The target is a DUF6973 domain-containing protein from Bacillus thuringiensis.

Target sequence: MQKLIWPRKINFEFVTYGACSVLAKTTSEKYYSNSTLYQGNGDAFRHSFWNAALTKELGAIKGRDVGVARAKVWTDAHEQYSSGVDKEMDLYNNEVGRTIAYNNYSWSINLYSSHIRNEVANGSMVRIAEDKLVRTNGDL

Starting nanobody, numbered sequentially along its chain: QVQLVESGGGLVQAGGSLRLSCAASGFTFSKNLMYWYRQAPGKEREWVAAIDVDGDLREYADSVKGRFTISRDNAKNTVYLQMNSLKPEDTAVYYCYVYRGGQYWGQGTQVTVSA

All structures and binding effects here are computed estimates that await experimental confirmation.

## Trial 1: E59Q+R100S

The E59Q+R100S variant is predicted to engage the target far less strongly than the starting nanobody, which remains the working design. In CDR2, E59 hydrogen-bonds to target S108 and rests against L111. Q59 keeps both contacts and adds others along target S106 to S108, but gives up the negative charge. CDR3 position 100 only grazes target N122 with either side chain, while binder N32 loses its hydrogen bond to N122. Neither mutation can be blamed separately.

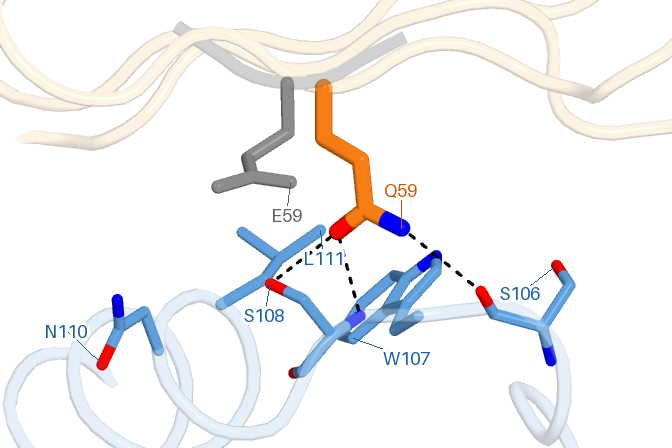
E59Q beside target S106, W107, S108 and L111, with the old side chain gray, the new one orange and target residues blue. Only one of the repeated predictions is pictured each time, with dashes for its possible hydrogen bonds; the text goes by what most predictions agree on, which may be fewer bonds.

## Trial 2: N32R+Y99G

It would seem that N32R+Y99G leaves predicted affinity much lower than the working design's. In CDR1, R32 keeps the hydrogen bond to target N122, adds one to N118 and forms a salt bridge with E119. Glycine in CDR3, however, gives up tyrosine's packing against target H115 and E119 and its hydrogen bonds to N118 and S124. Those losses, or a more flexible loop, may outweigh the gains.

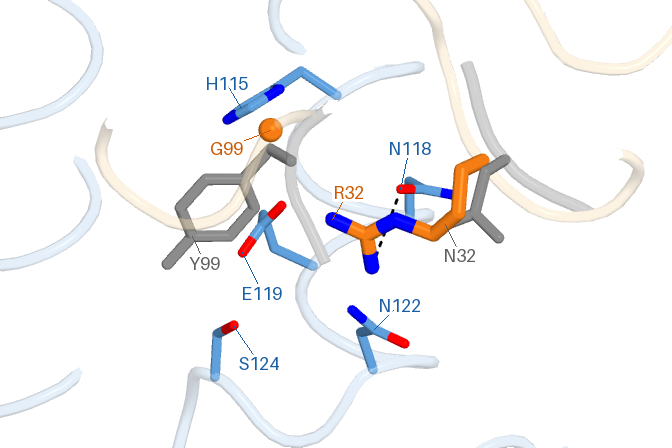
N32R+Y99G with target H115, N118, E119, N122 and S124.

## Trial 3: Y35I+Y99K

For Y35I+Y99K, computed affinity is far below that of the working design. Y35 in CDR1 normally lies against target W107 and hydrogen-bonds to H115, which binder Y99 also touches. The variant removes both rings and cannot be placed reliably on the target, so its own contacts are unknown.

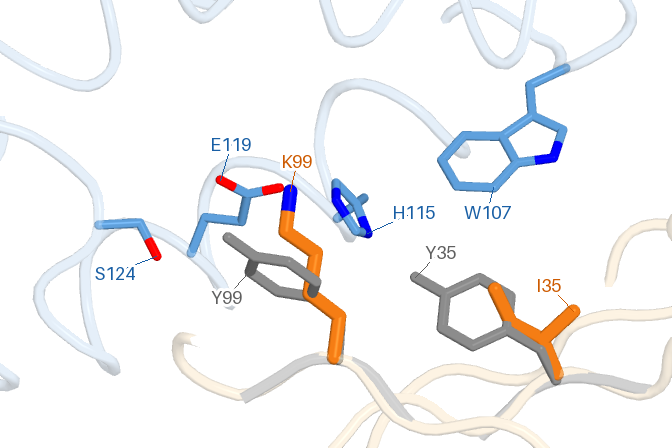
Y35I+Y99K laid onto the earlier design's pose, near target W107, H115, E119 and S124.

## Trial 4: N32Q+G101R

The pair N32Q+G101R registers a rise in predicted affinity and is carried into the working design. Glutamine is one methylene longer than asparagine, and Q32 hydrogen-bonds to target N118 as well as N122. In CDR3, G101 only skims the target, whereas R101 hydrogen-bonds to the backbone of target N122, although it comes near the like charge of target R135. Either new bond could contribute to the gain.

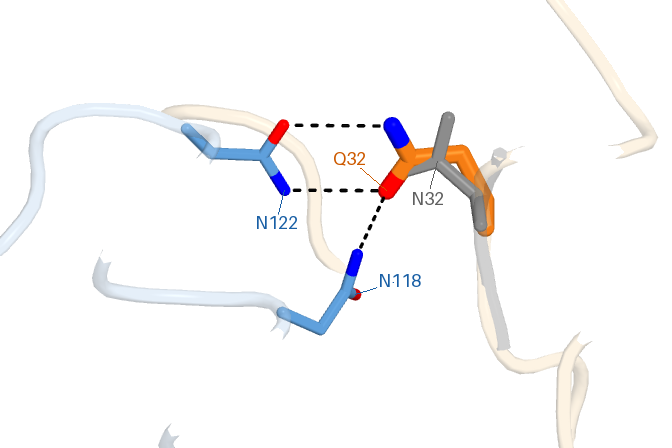
N32Q with target N118 and N122.

## Trial 5: V53T+L57F

The V53T+L57F variant is expected to bind far more weakly than the new working design. Both positions lie in CDR2, where residue 53 makes no lasting target contact before or after. L57 sits against target N110 and L111, and the larger F57 also reaches S114. Meanwhile, binder Q32 loses its bond to target N118, and binder E59 its packing against target L111, suggesting that the ring displaces the binder.

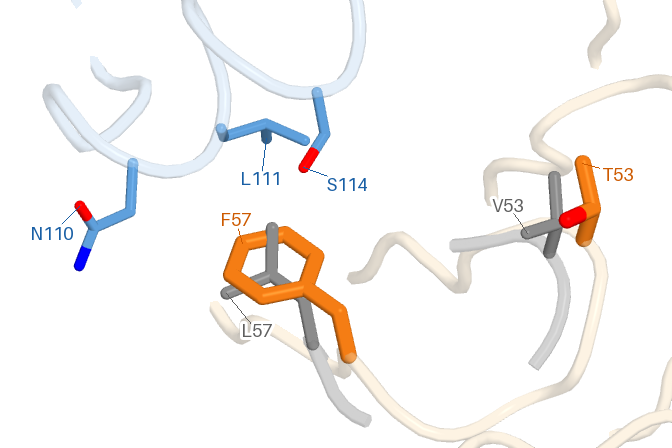
V53T+L57F with target N110, L111 and S114.

## Trial 6: L57Y

L57Y appears to leave modelled affinity well below the working design's, a large loss. Like phenylalanine, tyrosine extends leucine's contacts to target S114, and it adds a hydrogen bond to the backbone of target L111. The same contacts of binder Q32 and E59 disappear. An aromatic ring here seems to cost more elsewhere than it earns locally.

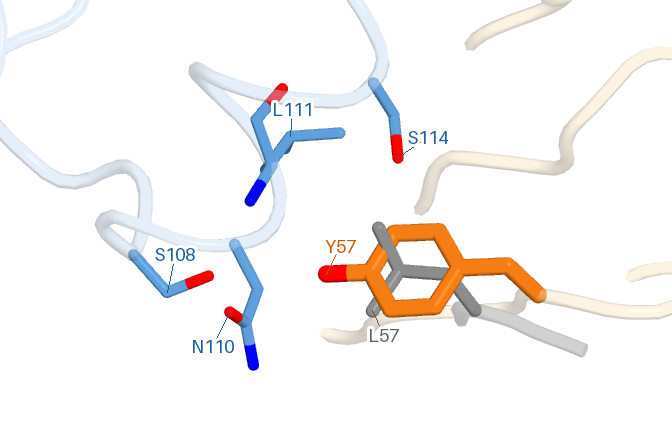
L57Y among target S108, N110, L111 and S114.

## Trial 7: K31R+R58I

Compared with the working design, K31R+R58I has far lower predicted affinity. The backbone of K31 in CDR1 hydrogen-bonds to target N118, which R31 scarcely reaches. Position 58 in CDR2 has no stable target contact as either arginine or isoleucine. The lost bond may matter, but the contacts do not fully explain so large a drop.

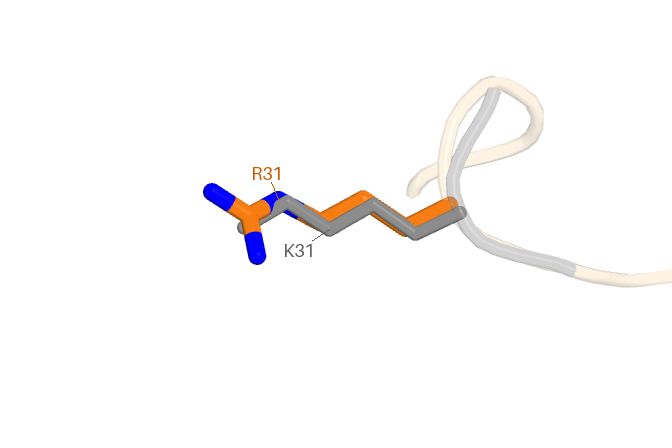
K31R, with no target residue close enough to be drawn.

## Trial 8: L57F

L57F alone sends computed affinity sharply down from the working design's level. The ring again adds target S114 to leucine's contacts with N110 and L111, and binder Q32 again loses its bond to target N118. Phenylalanine therefore does harm without V53T, probably because it fits this site less well than the smaller, branched leucine.

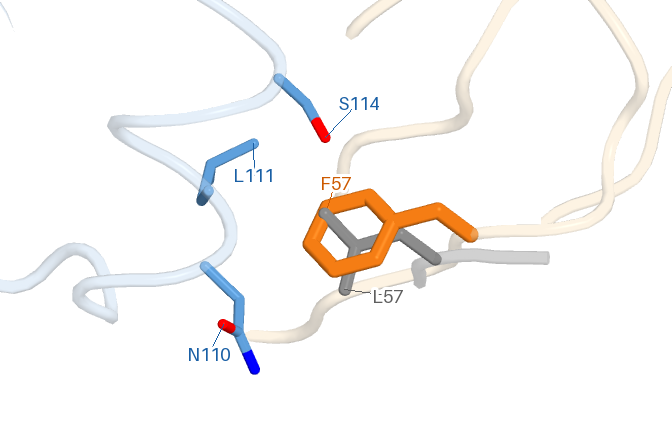
L57F beside target N110, L111 and S114.

## Trial 9: Y35N

The Y35N variant is predicted to hold the target more strongly than the working design does, so Y35N joins N32Q+G101R. Y35 lies against target W107 and hydrogen-bonds to H115, whereas the smaller N35 both touches W107 and hydrogen-bonds to it. Binder L33 now packs against that tryptophan too, and framework Y37 gains a hydrogen bond to it.

Elsewhere, the backbone bond of binder K31 moves from target N118 to N122, and binder Q32 loses its bonds to both. A plausible reading is that the small amide lets the binder settle around target W107, which more than repays those losses.

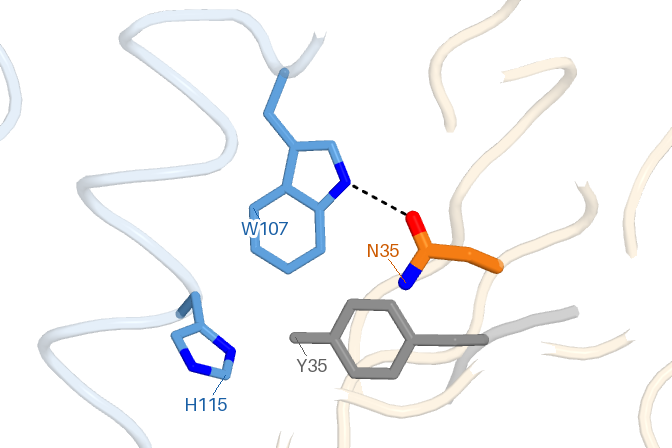
Y35N with target W107 and H115.

## Trial 10: Y99N

Y99N seems to leave predicted affinity about where it was, and the working design keeps tyrosine. Y99 now lies against target I100, N103, N104 and H115, with a hydrogen bond to N103. N99 covers less surface but hydrogen-bonds to target N104 and H115, while binder R101 gains bonds to target S124 and the N122 backbone. These polar contacts may compensate for the missing ring.

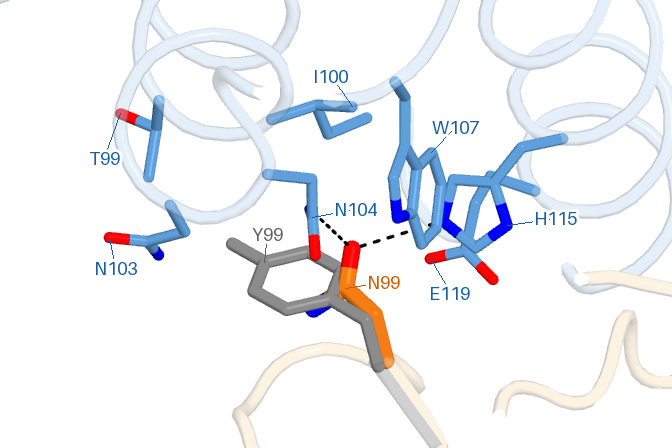
Y99N with target residues including I100, N103, N104 and H115.

## Trial 11: N35D+L57K

For N35D+L57K, expected affinity is far lower than for the working design. N35D puts a negative charge where an amide meets target W107, and L57K puts a positive charge where leucine meets target L111. No dependable binding arrangement emerges. Charges are costly to bury against such hydrophobic side chains, so either mutation could be responsible.

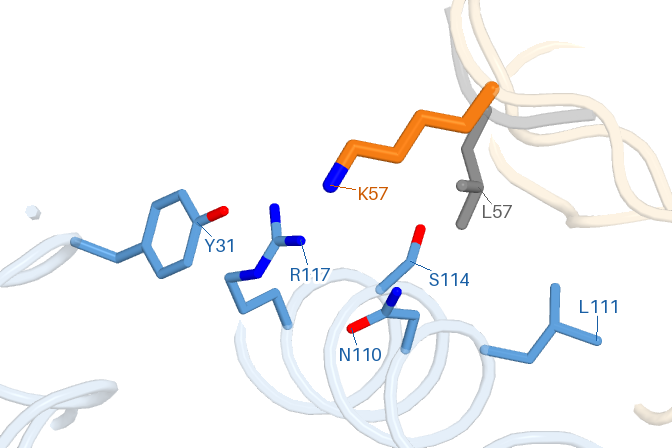
L57K laid onto the earlier design's pose, near target Y31, N110, L111, S114 and R117.

## Trial 12: Y99E

With Y99E, computed affinity stays roughly flat, and the working design is unchanged. Of tyrosine's contacts, glutamate retains only the packing against target H115. Binder R101 again gains hydrogen bonds to target S124 and the N122 backbone, perhaps offsetting the loss. In this background, position 99 does not appear to need an aromatic ring.

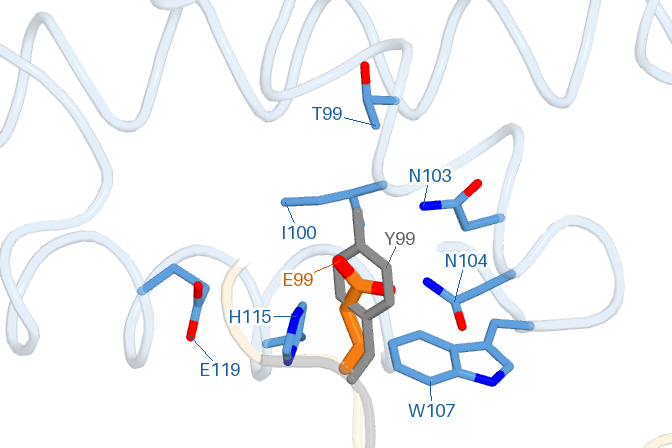
Y99E with target residues including I100, N103, N104 and H115.

## Trial 13: N35D+Y99E

The N35D+Y99E variant is modelled as binding much less strongly than the working design. Its position on the target is too uncertain to assign contacts. Since Y99E alone changes little, the loss points to N35D, at least in this pairing. Aspartate matches asparagine in size but is charged and lacks its hydrogen-bond donor, so the site beside target W107 probably prefers the neutral amide.

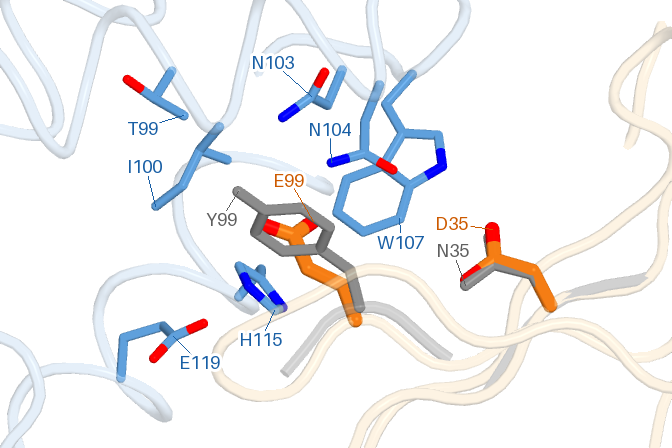
N35D+Y99E laid onto the earlier design's pose, with target residues including N103, N104, W107 and H115.

## Trial 14: E59L

It would seem that E59L leaves predicted affinity far below the working design's. E59 hydrogen-bonds to target S108 while resting against L111, and the variant finds no convincing placement. Leucine could supply hydrophobic contact, but its side chain cannot form that bond. The bond may not be the whole explanation, since Q59 retains it in the unsuccessful E59Q+R100S.

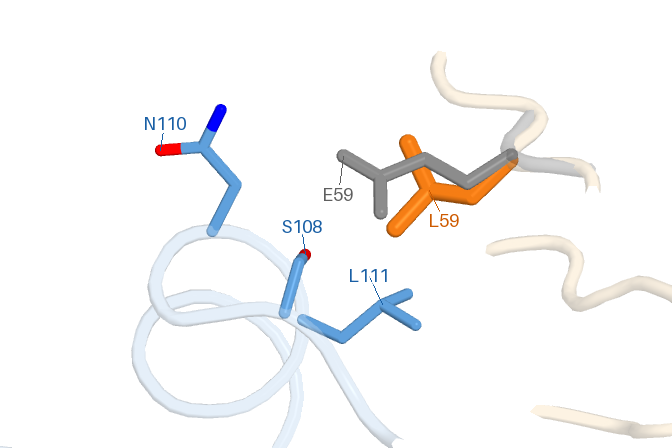
E59L laid onto the earlier design's pose, near target S108, N110 and L111.

## Trial 15: L33I+L57H

Relative to the working design, L33I+L57H has much lower computed affinity. In CDR1, L33 touches target W107 and H115, whereas I33 touches S114 and H115. H57 loses leucine's hold on target L111, and binder N35 loses its hydrogen bond to target W107. New contacts from binder K31 to target N118 and from binder E59 to target N110 apparently cannot compensate. The two mutations' shares remain unresolved.

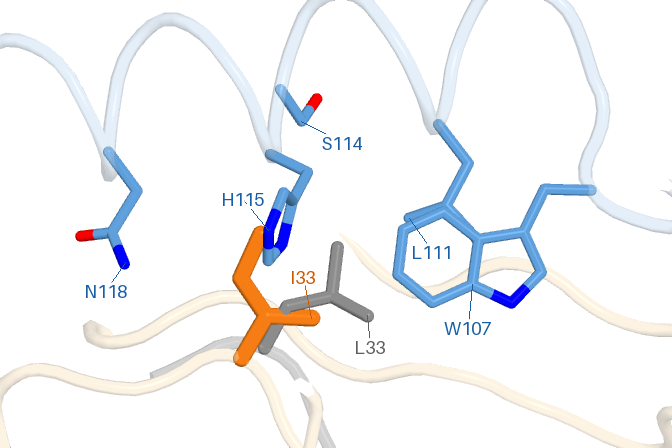
L33I with target W107, L111, S114, H115 and N118.

## Trial 16: K31R+A50N

The pair K31R+A50N registers a steep fall in predicted affinity, so the working design stands. R31 keeps the backbone hydrogen bond to target N122 but loses lysine's packing there. In CDR2, N50 touches target L111 as alanine does, yet binder L57 loses contact with L111, and binder L33 with target W107. The larger, polar asparagine may crowd this hydrophobic patch, although K31R could also contribute.

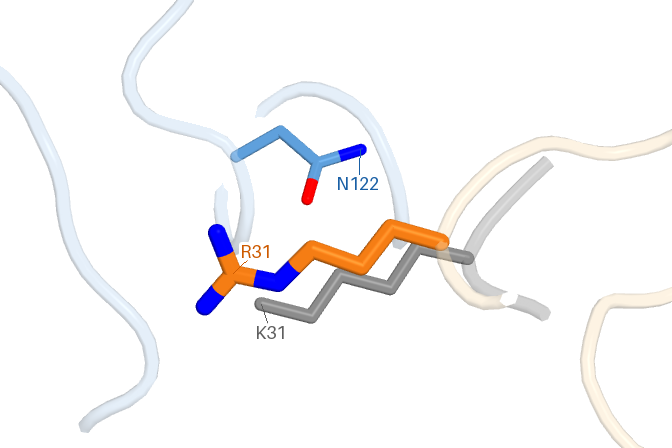
K31R beside target N122.

## The final design

The best design carries N32Q+Y35N+G101R and is predicted to bind far more strongly than the starting nanobody, with a confidently modelled interface.

Final sequence: QVQLVESGGGLVQAGGSLRLSCAASGFTFSKQLMNWYRQAPGKEREWVAAIDVDGDLREYADSVKGRFTISRDNAKNTVYLQMNSLKPEDTAVYYCYVYRRGQYWGQGTQVTVSA

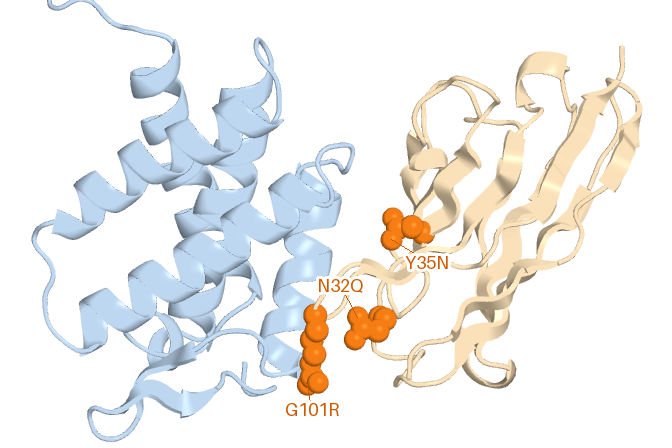
The whole final complex, with the target pale blue, the binder pale orange and the side chains that differ from the start as orange spheres.

## What this target wants from a binder

The predictions favor a close fit around target W107 and L111. Binder L33, N35, Y37 and W47 surround the tryptophan, with a small neutral amide the best option tried at position 35. Binder W47, A50, L57 and E59 cover target L111. Here the preferred side chains are leucine at 57 and glutamate at 59, which also hydrogen-bonds to target S108.

Polar contacts extend this core: binder K31 bonds to target N122, binder Y97 to target N104, and binder Y99 and Q103 to target N103. Position 99 also accepts asparagine or glutamate in the final background. N32Q+G101R helps as a pair when introduced, although neither residue is among the final design's steady contacts.

The predictions argue against aromatic rings at binder position 57, aspartate at 35 and leucine at 59. Mutations at 31, 33 and 50 fare poorly but are tested only in pairs, so the case for keeping lysine, leucine and alanine there is weaker. Overall, they favor preserving the fit around target W107 and L111 over adding contacts with a bulkier side chain.